# Recognition of a DUF3168 Protein by a Helical Minibinder

The target, a DUF3168 domain-containing protein from Ancylobacter, has this sequence: MEEALVSLLLTEAPLAALVGDRISWNVFPQGIASPAVRLARIGGAVGLHMQGVDGLDGALVQIDVRARAPEGNDAAGMAPAMAAARAVTARLAGYRGTHAGIVFQGIFPTAQRVSADKIESELFHLVSLDFDIWSRVAA

The starting binder, 69 residues long, has this sequence: GPLLEFKSSDALIDAVQFLHEKEPMKSSPKVVEALDQGLDEEGFRELIRREYPNFSDEDIDEALRLIRQ

A model of the two together, with the target as the first chain:
Amino acid sequence: MEEALVSLLLTEAPLAALVGDRISWNVFPQGIASPAVRLARIGGAVGLHMQGVDGLDGALVQIDVRARAPEGNDAAGMAPAMAAARAVTARLAGYRGTHAGIVFQGIFPTAQRVSADKIESELFHLVSLDFDIWSRVAA
Amino acid sequence: GPLLEFKSSDALIDAVQFLHEKEPMKSSPKVVEALDQGLDEEGFRELIRREYPNFSDEDIDEALRLIRQ
Repeated sequence: MEEALVSLLLTEAPLAALVGDRISWNVFPQGIASPAVRLARIGGAVGLHMQGVDGLDGALVQIDVRARAPEGNDAAGMAPAMAAARAVTARLAGYRGTHAGIVFQGIFPTAQRVSADKIESELFHLVSLDFDIWSRVAA
Repeated sequence: GPLLEFKSSDALIDAVQFLHEKEPMKSSPKVVEALDQGLDEEGFRELIRREYPNFSDEDIDEALRLIRQ
């Protein structure tokens, strides 16, 4: 599922225009350019045992968009972060289909949060999106 | 009472979509996990009343119908 989800995001031209291929699981790579996207599985229904739902994965995935504020303008960077977040939502919300060997049976947006962090004296805007993602491996 | 069971992934997705349409800001995988661990109808009603406090009894009845389809 994880690789397929990144691959699905890479098909969204407005997102690619903003973040390129800077989409990674678990961490923002050290020194990565802005804006960038990070995904994390933060919960879900693992190993469902009910008959009729064989191999179905129900994941809670957090997707973070991070964009640096230019020096001297703390408010800047928020617009490209929000634009990338909207592009993530546009690609994922309500998606059903088979992509990269994974059947996505439903993707449901459940939260949006906005924050800012200083990392090594640089200010970053962060937009965090939560999705419930239901998927299985294609037969 | 007898434990609730999804007969298919389509039934699960229909139920999850219904929960999401009624409460868009609520994650549903934990509710499905609770069902998978074993809930009868009354246990499900109690869970939904706790986790989805704005659901009417009609909403809970519809969720049960979708699970059982």

All structures and binding changes described here are computed from predicted interfaces, and none is measured.

The site is a surface of strands and adjoining loops. The target offers nonpolar side chains at Leu48, Met50, Val53, Leu56, Phe108 and Trp134, with polar groups at Arg96, Gln105, Asp132 and Arg136. The binder lays its first two helices across this surface. Each step makes substitutions in the best binder so far, called the incumbent.

## The surface around target Trp134

Step 1 changes leucine 12 to phenylalanine in the first helix. If this substitution goes ahead, the incumbent is predicted to remain the better binder. Leu12 rests against target Val53, Leu56 and Trp134, and the ring exchanges Val53 for Met50. Binder Val16 also loses target Trp134, and binder Pro29 loses target Gly44 and Gly58. In this setting, the larger side chain may disturb the seating of both helices.

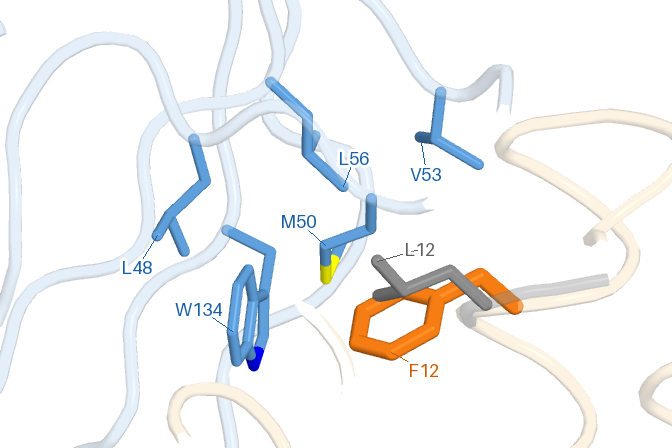
Leucine 12 to phenylalanine, with the old side chain gray, the new one orange, and target Met50, Val53, Leu56 and Trp134 blue. Only one of the repeated predictions is pictured each time, with dashes for its possible hydrogen bonds; some don't hold up in repeat predictions, and the text doesn't count them.

Step 2 changes glutamate 33 to lysine in the second helix. The mutant is expected to bind about as well as the incumbent, which stays. Both side chains lie against target Ala45, and neither has a charged partner, which may explain why reversing the charge matters so little.

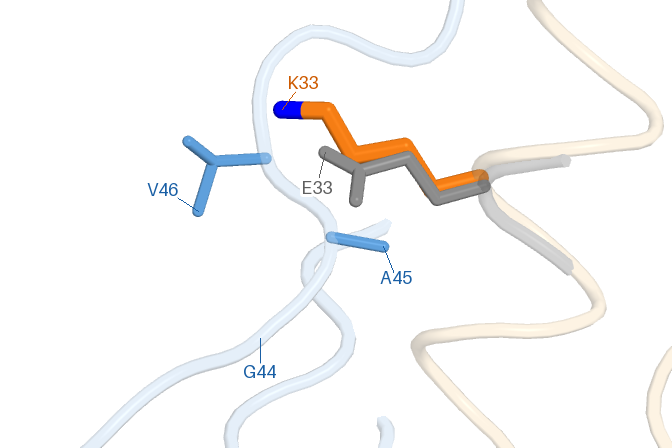
Glutamate 33 to lysine, beside target Gly44, Ala45 and Val46.

Step 3 combines leucine 12 to aspartate with valine 32 to proline and leucine 35 to arginine in the second helix. Together they make predicted binding far worse. In the incumbent, Leu12 and Val32 both meet target Trp134, while Leu35 grazes target Met50. The variant cannot be placed reliably. Charges on a nonpolar face and a proline within a helix are both plausible causes.

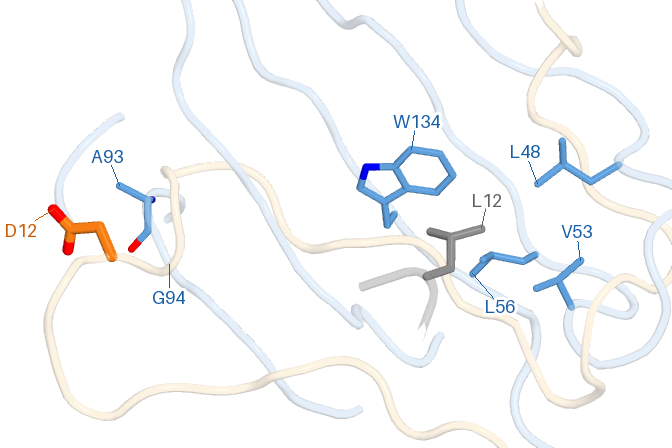
Leucine 12 to aspartate, laid onto the earlier pose near target Val53, Leu56 and Trp134.

Step 4 combines leucine 12 to phenylalanine, proline 29 to phenylalanine and glutamate 33 to lysine. In this variant, predicted recognition of the target is better, and it becomes the incumbent. Phe29, early in the second helix, keeps the proline's contacts with target Gly44, Gly58, Asp132 and Trp134 and adds Ala45, Ala59 and Leu60. Binder Phe12 adds target Met50 while keeping Val53, and binder Lys33 hydrogen-bonds to the backbone of target Gly44.

Small glycine and alanine residues plausibly leave room for a flat ring. Since the other two substitutions do not help singly, Phe29 appears important, though its effect may depend on their presence.

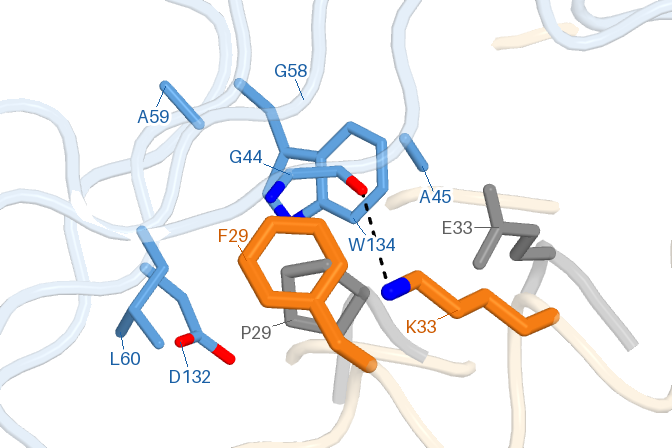
Proline 29 to phenylalanine and glutamate 33 to lysine, with target Gly44, Gly58, Leu60 and Trp134.

Step 5 changes glutamate 5 to arginine in the opening loop, phenylalanine 12 to aspartate and phenylalanine 29 to leucine. If these go ahead, the incumbent is predicted to be by far the better binder. Neither Arg5 nor Asp12 holds a steady contact, so the nonpolar packing at position 12 disappears. Binder Leu29 retains much of the ring's site but misses target Gly44 and Ala45. A new salt bridge from binder Asp14 to target Arg96 apparently cannot compensate.

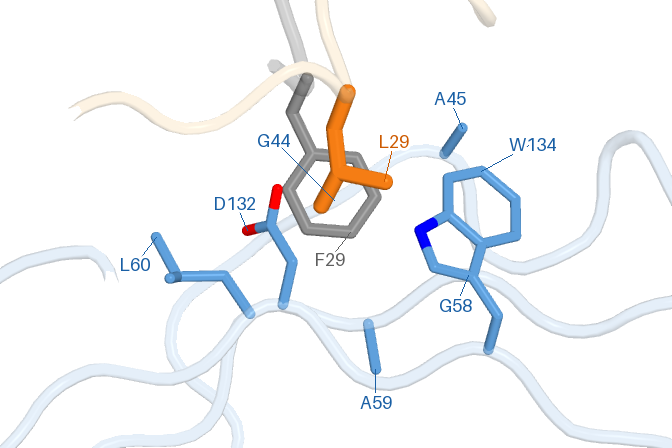
Phenylalanine 29 to leucine, with target Gly44, Ala45, Leu60 and Trp134.

Step 6 changes phenylalanine 29 to tryptophan and leucine 35 to valine. The mutant is expected to bind less avidly than the incumbent. Val35 still meets target Met50, but Trp29 gives up target Ala59 and Asp132. Binder Val32 loses target Leu48, and binder Lys33 loses its hydrogen bond. The indole may be too large to sit as the phenyl ring does, although the valine could also contribute.

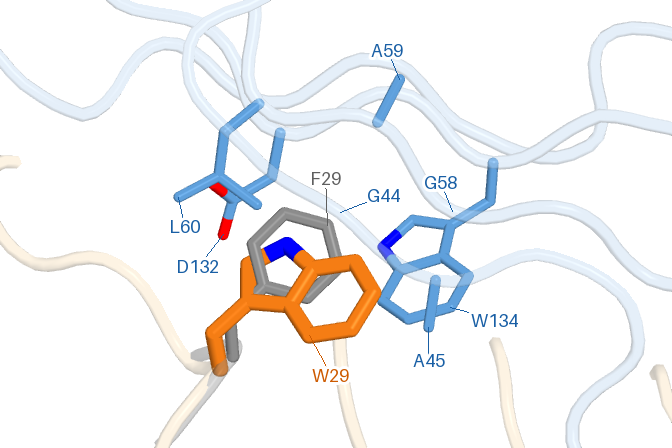
Phenylalanine 29 to tryptophan, with target Gly58, Ala59, Leu60 and Asp132.

Step 7 changes phenylalanine 6 to tryptophan in the opening loop, phenylalanine 12 to tyrosine and phenylalanine 29 to leucine. These make modelled binding far worse. Trp6 loses hold of target Met50, Tyr12 keeps only target Leu56, and Leu29 covers less of its site. Binder Leu35 leaves Met50 as well. Aromatic character alone does not seem to preserve the fit at positions 6 and 12.

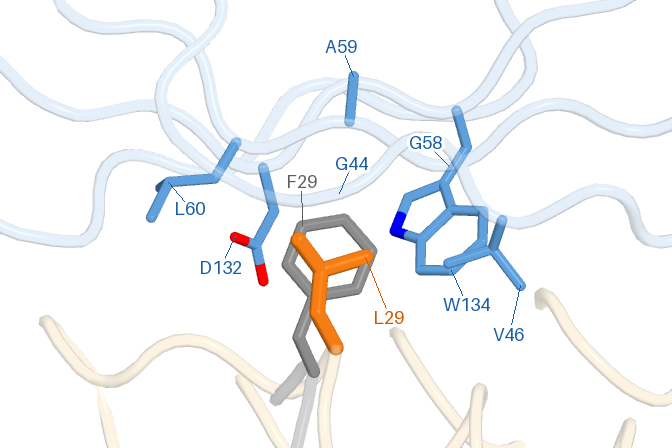
Phenylalanine 29 to leucine, with target Val46, Gly58, Leu60 and Trp134.

## The polar rim and exposed backbone

Step 8 changes serine 9 to aspartate at the start of the first helix. Predicted recognition is better in this variant, which becomes the incumbent. Ser9 makes a backbone hydrogen bond with target Gly52, whereas Asp9 hydrogen-bonds to target Gln105 and forms a salt bridge with Arg136. Neighbouring binder Asp10 now pairs with target Arg96. The gain belongs to this single substitution and probably reflects acidic groups meeting a basic patch.

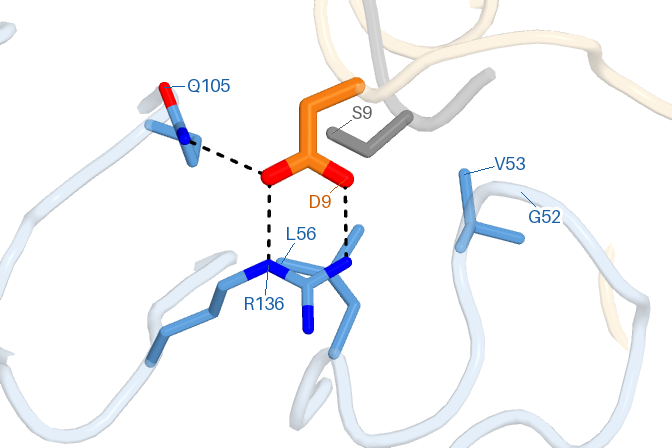
Serine 9 to aspartate, with target Gly52, Gln105 and Arg136.

Step 9 changes glutamate 5 to aspartate and, in the loop between the helices, proline 24 to leucine. If both go ahead, the incumbent is predicted to bind far better than the result. Binder Glu5 only brushes target Met50 and Gln51, as Pro24 does target Pro109 and Thr110. The variant has no dependable pose, and such faint contacts do not explain so large a loss.

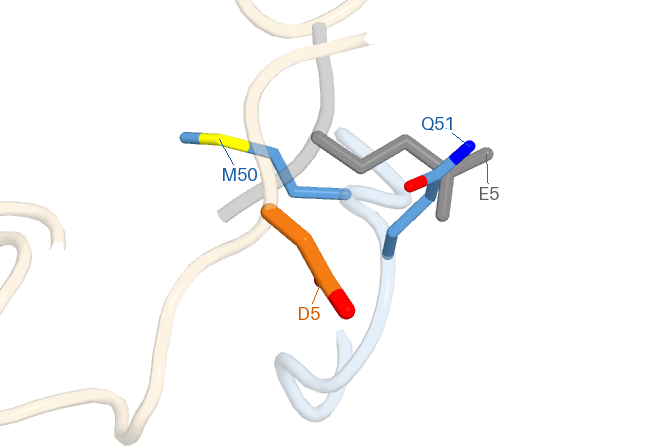
Glutamate 5 to aspartate, near target Met50 and Gln51.

Step 10 changes alanine 15 to phenylalanine in the first helix and aspartate 36 to asparagine in the second. The mutant is expected to bind more avidly, and both substitutions are carried forward. Position 15 has no stable target contact before or after. Asp36 hydrogen-bonds to the target backbone at His49 and Met50, while Asn36 does so at Gly47 and His49 and also bonds to His49 through its own backbone.

An amide both donates and accepts hydrogen bonds, which may suit this exposed backbone, but an indirect effect of Phe15 cannot be excluded. Elsewhere, binder Glu5 gains a hydrogen bond to the backbone of target Gln51, and binder His20 gains one to target Asp132.

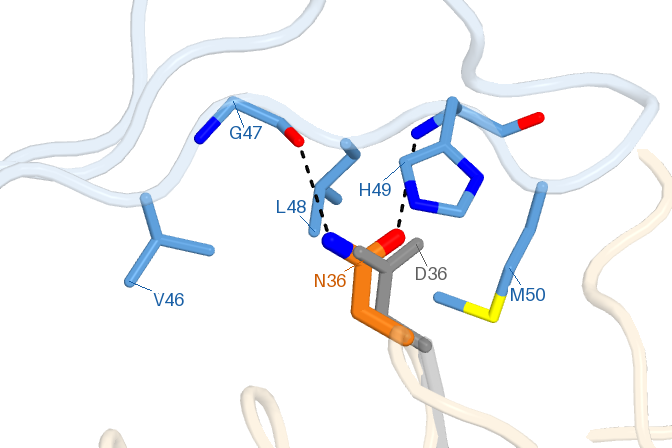
Aspartate 36 to asparagine, along target Gly47, Leu48, His49 and Met50.

## The strands beneath the helices

Step 11 changes serine 8 to methionine in the opening loop, isoleucine 13 to aspartate in the first helix and phenylalanine 29 to lysine. These make predicted binding far worse. Ser8 is peripheral, but Ile13 lies against target Gln105, Phe108 and Trp134, and Phe29 covers the patch around target Gly58. No reliable pose emerges, plausibly because two nonpolar anchors become charged at once.

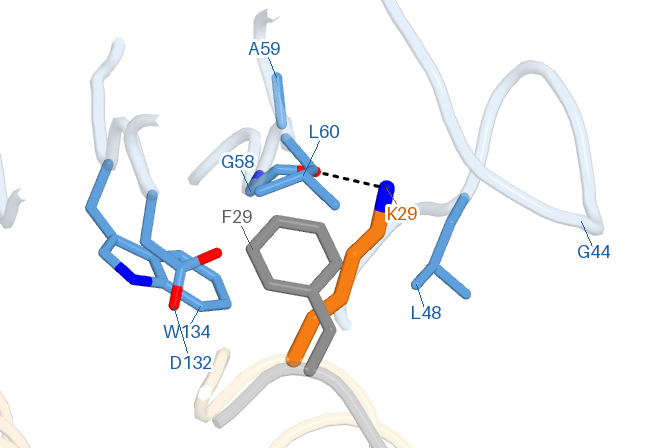
Phenylalanine 29 to lysine, with target Gly58, Leu60, Asp132 and Trp134.

Step 12 changes aspartate 9 to serine and phenylalanine 29 to lysine. In this variant, computed recognition is far poorer. Ser9 returns to target Gly52, abandoning Gln105 and Arg136. Lys29 touches target Val46 and bonds to the backbone of Gly44, but it loses the rest of the ring's site and forms no salt bridge with target Asp132. Both losses probably count.

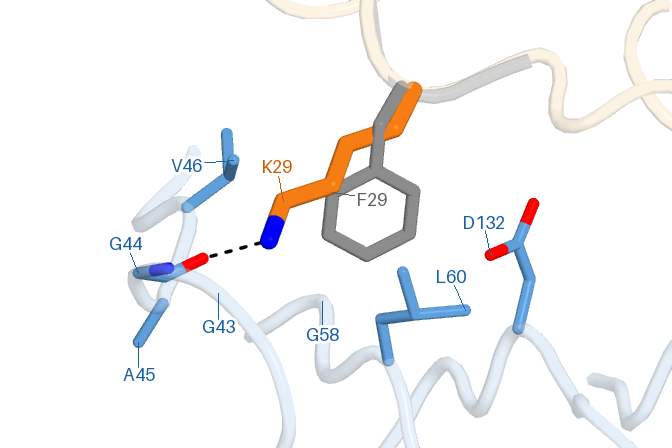
Phenylalanine 29 to lysine, with target Gly44, Val46, Leu60 and Asp132.

Step 13 changes glutamine 17 to glutamate in the first helix and valine 32 to isoleucine. If these go ahead, the incumbent is predicted to be roughly matched, so it stays. Glu17 still rests on target Phe108 and Ile32 on target Trp134, suggesting that both positions tolerate side chains of similar shape.

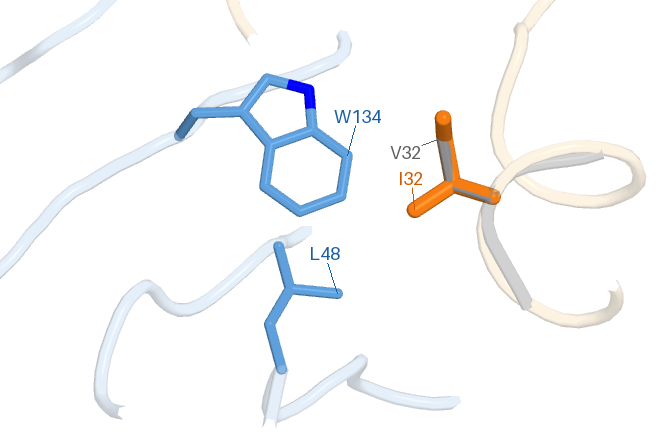
Valine 32 to isoleucine, beside target Leu48 and Trp134.

Step 14 changes serine 8 to threonine. The mutant is expected to bind much as the incumbent does and is not adopted. Either residue merely skims target Gly52 and Val53, so the added methyl group seems to have little to engage.

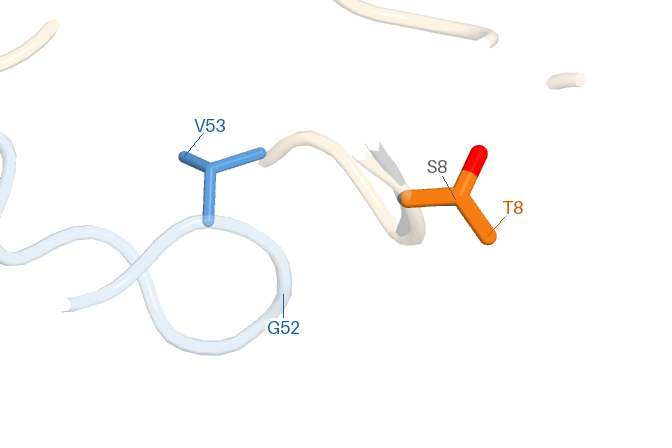
Serine 8 to threonine, near target Gly52 and Val53.

Step 15 changes lysine 26 to arginine in the connecting loop, phenylalanine 29 to tyrosine and valine 32 to tyrosine. These make modelled binding far worse. Position 26 stays at the fringe of target Thr110. Tyr29 bonds to the backbone of target Ala45 but leaves Val46, Ala59, Asp132 and Trp134, while binder Tyr32 adds target Leu48. Binder His20 also loses Asp132. The two larger side chains may crowd the second helix out of its seat.

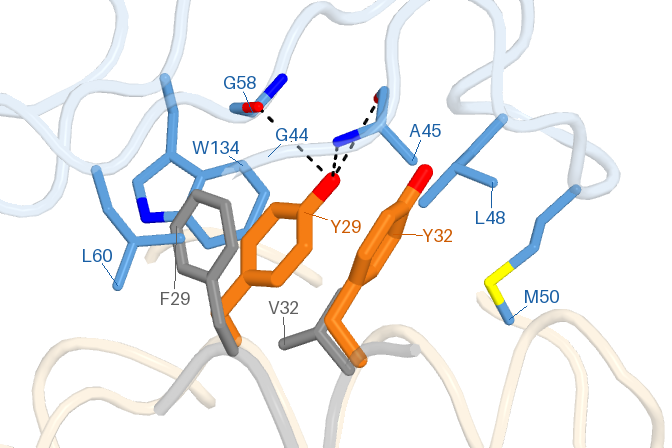
Phenylalanine 29 to tyrosine and valine 32 to tyrosine, with target Ala45, Leu48, Leu60 and Trp134.

## The binder's loops and their neighbours

Step 16 changes phenylalanine 6 to glutamine. Predicted recognition is poorer in this variant. Phe6 lies against target Met50 and Val53, whereas Gln6 scarcely reaches target Gln51. Binder Glu5 and Asn36 also lose hydrogen bonds to the target backbone at Gln51 and His49, respectively. The ring's packing may therefore steady the polar contacts around it.

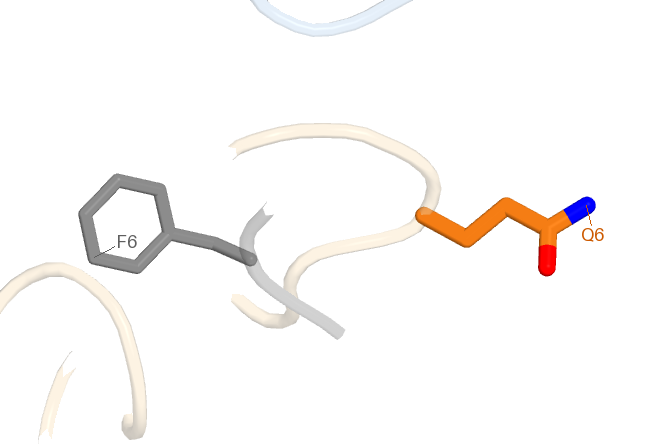
Phenylalanine 6 to glutamine, with the old binder laid onto the new pose.

Step 17 changes aspartate 10 to threonine in the first helix, with proline 24 to leucine and serine 27 to threonine in the connecting loop. These make predicted binding worse. Thr10 lacks the salt bridge to target Arg96, and Leu24 has no lasting contact. Thr27 keeps the serine's hydrogen bond to target Asp132 and adds contact with Thr110. Binder Met25 and Lys26 gain contacts too, but the lost charge pair or a more flexible loop may outweigh them.

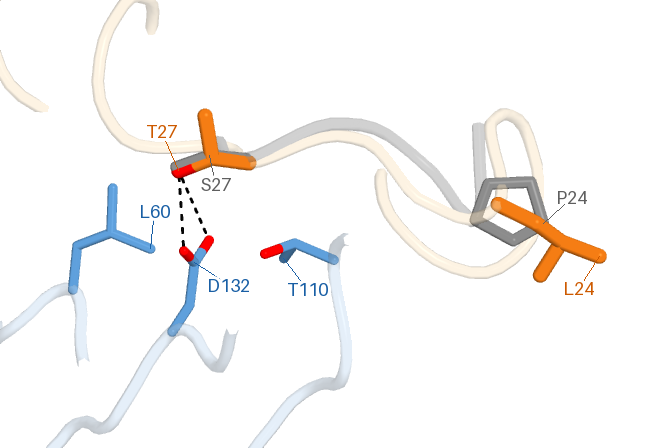
Serine 27 to threonine and proline 24 to leucine, with target Leu60, Thr110 and Asp132.

Step 18 changes aspartate 9 to asparagine, aspartate 10 to glutamate and proline 24 to methionine. In this variant, predicted recognition is poorer. Asn9 turns from target Gln105 and Arg136 to Gly52, Asp54 and Leu56. Glu10 loses target Arg96 despite keeping its charge, and Met24 finds no steady partner. The missing salt bridges are a likely cause, though removal of the proline may contribute.

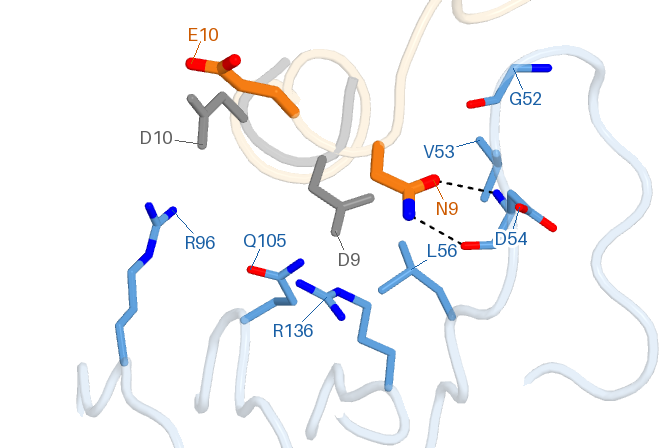
Aspartate 9 to asparagine and aspartate 10 to glutamate, with target Gly52, Arg96, Gln105 and Arg136.

## The interface as a whole

The best design is the incumbent from step 10, which is predicted to bind far better than the start and has a confidently modelled interface. It carries the new residues Asp9, Phe12, Phe15, Phe29, Lys33 and Asn36.

Its sequence is: GPLLEFKSDDAFIDFVQFLHEKEPMKSSFKVVKALNQGLDEEGFRELIRREYPNFSDEDIDEALRLIRQ

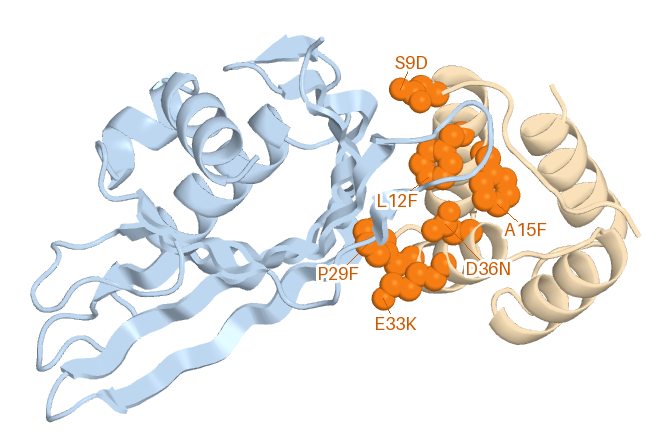
The final complex, with the target pale blue, the binder pale orange and side chains that differ from the start as orange spheres.

The predictions favor a nonpolar centre, with binder Phe12, Ile13, Phe29 and valine or isoleucine 32 gathered around target Trp134. Phe29 covers the patch at target Gly58, Ala59 and Leu60, and Phe12 is favored only in combination, being a setback alone. Binder Phe6 extends the packing to target Met50 and Val53.

At the rim, they favor aspartates at binder positions 9 and 10, facing target Arg136 and Arg96. The best design also sets Asn36 against exposed target backbone, a substitution never separated from Phe15, and places His20, Ser27 and Ser28 around target Asp132. Binder positions 8, 17 and 33 tolerate threonine, glutamate and lysine, respectively.

The predictions disfavor charges at binder positions 12, 13 and 29, replacement of Phe6 or Phe29, and loss of Pro24. Most of these warnings come from combined substitutions, so the share of each remains an inference.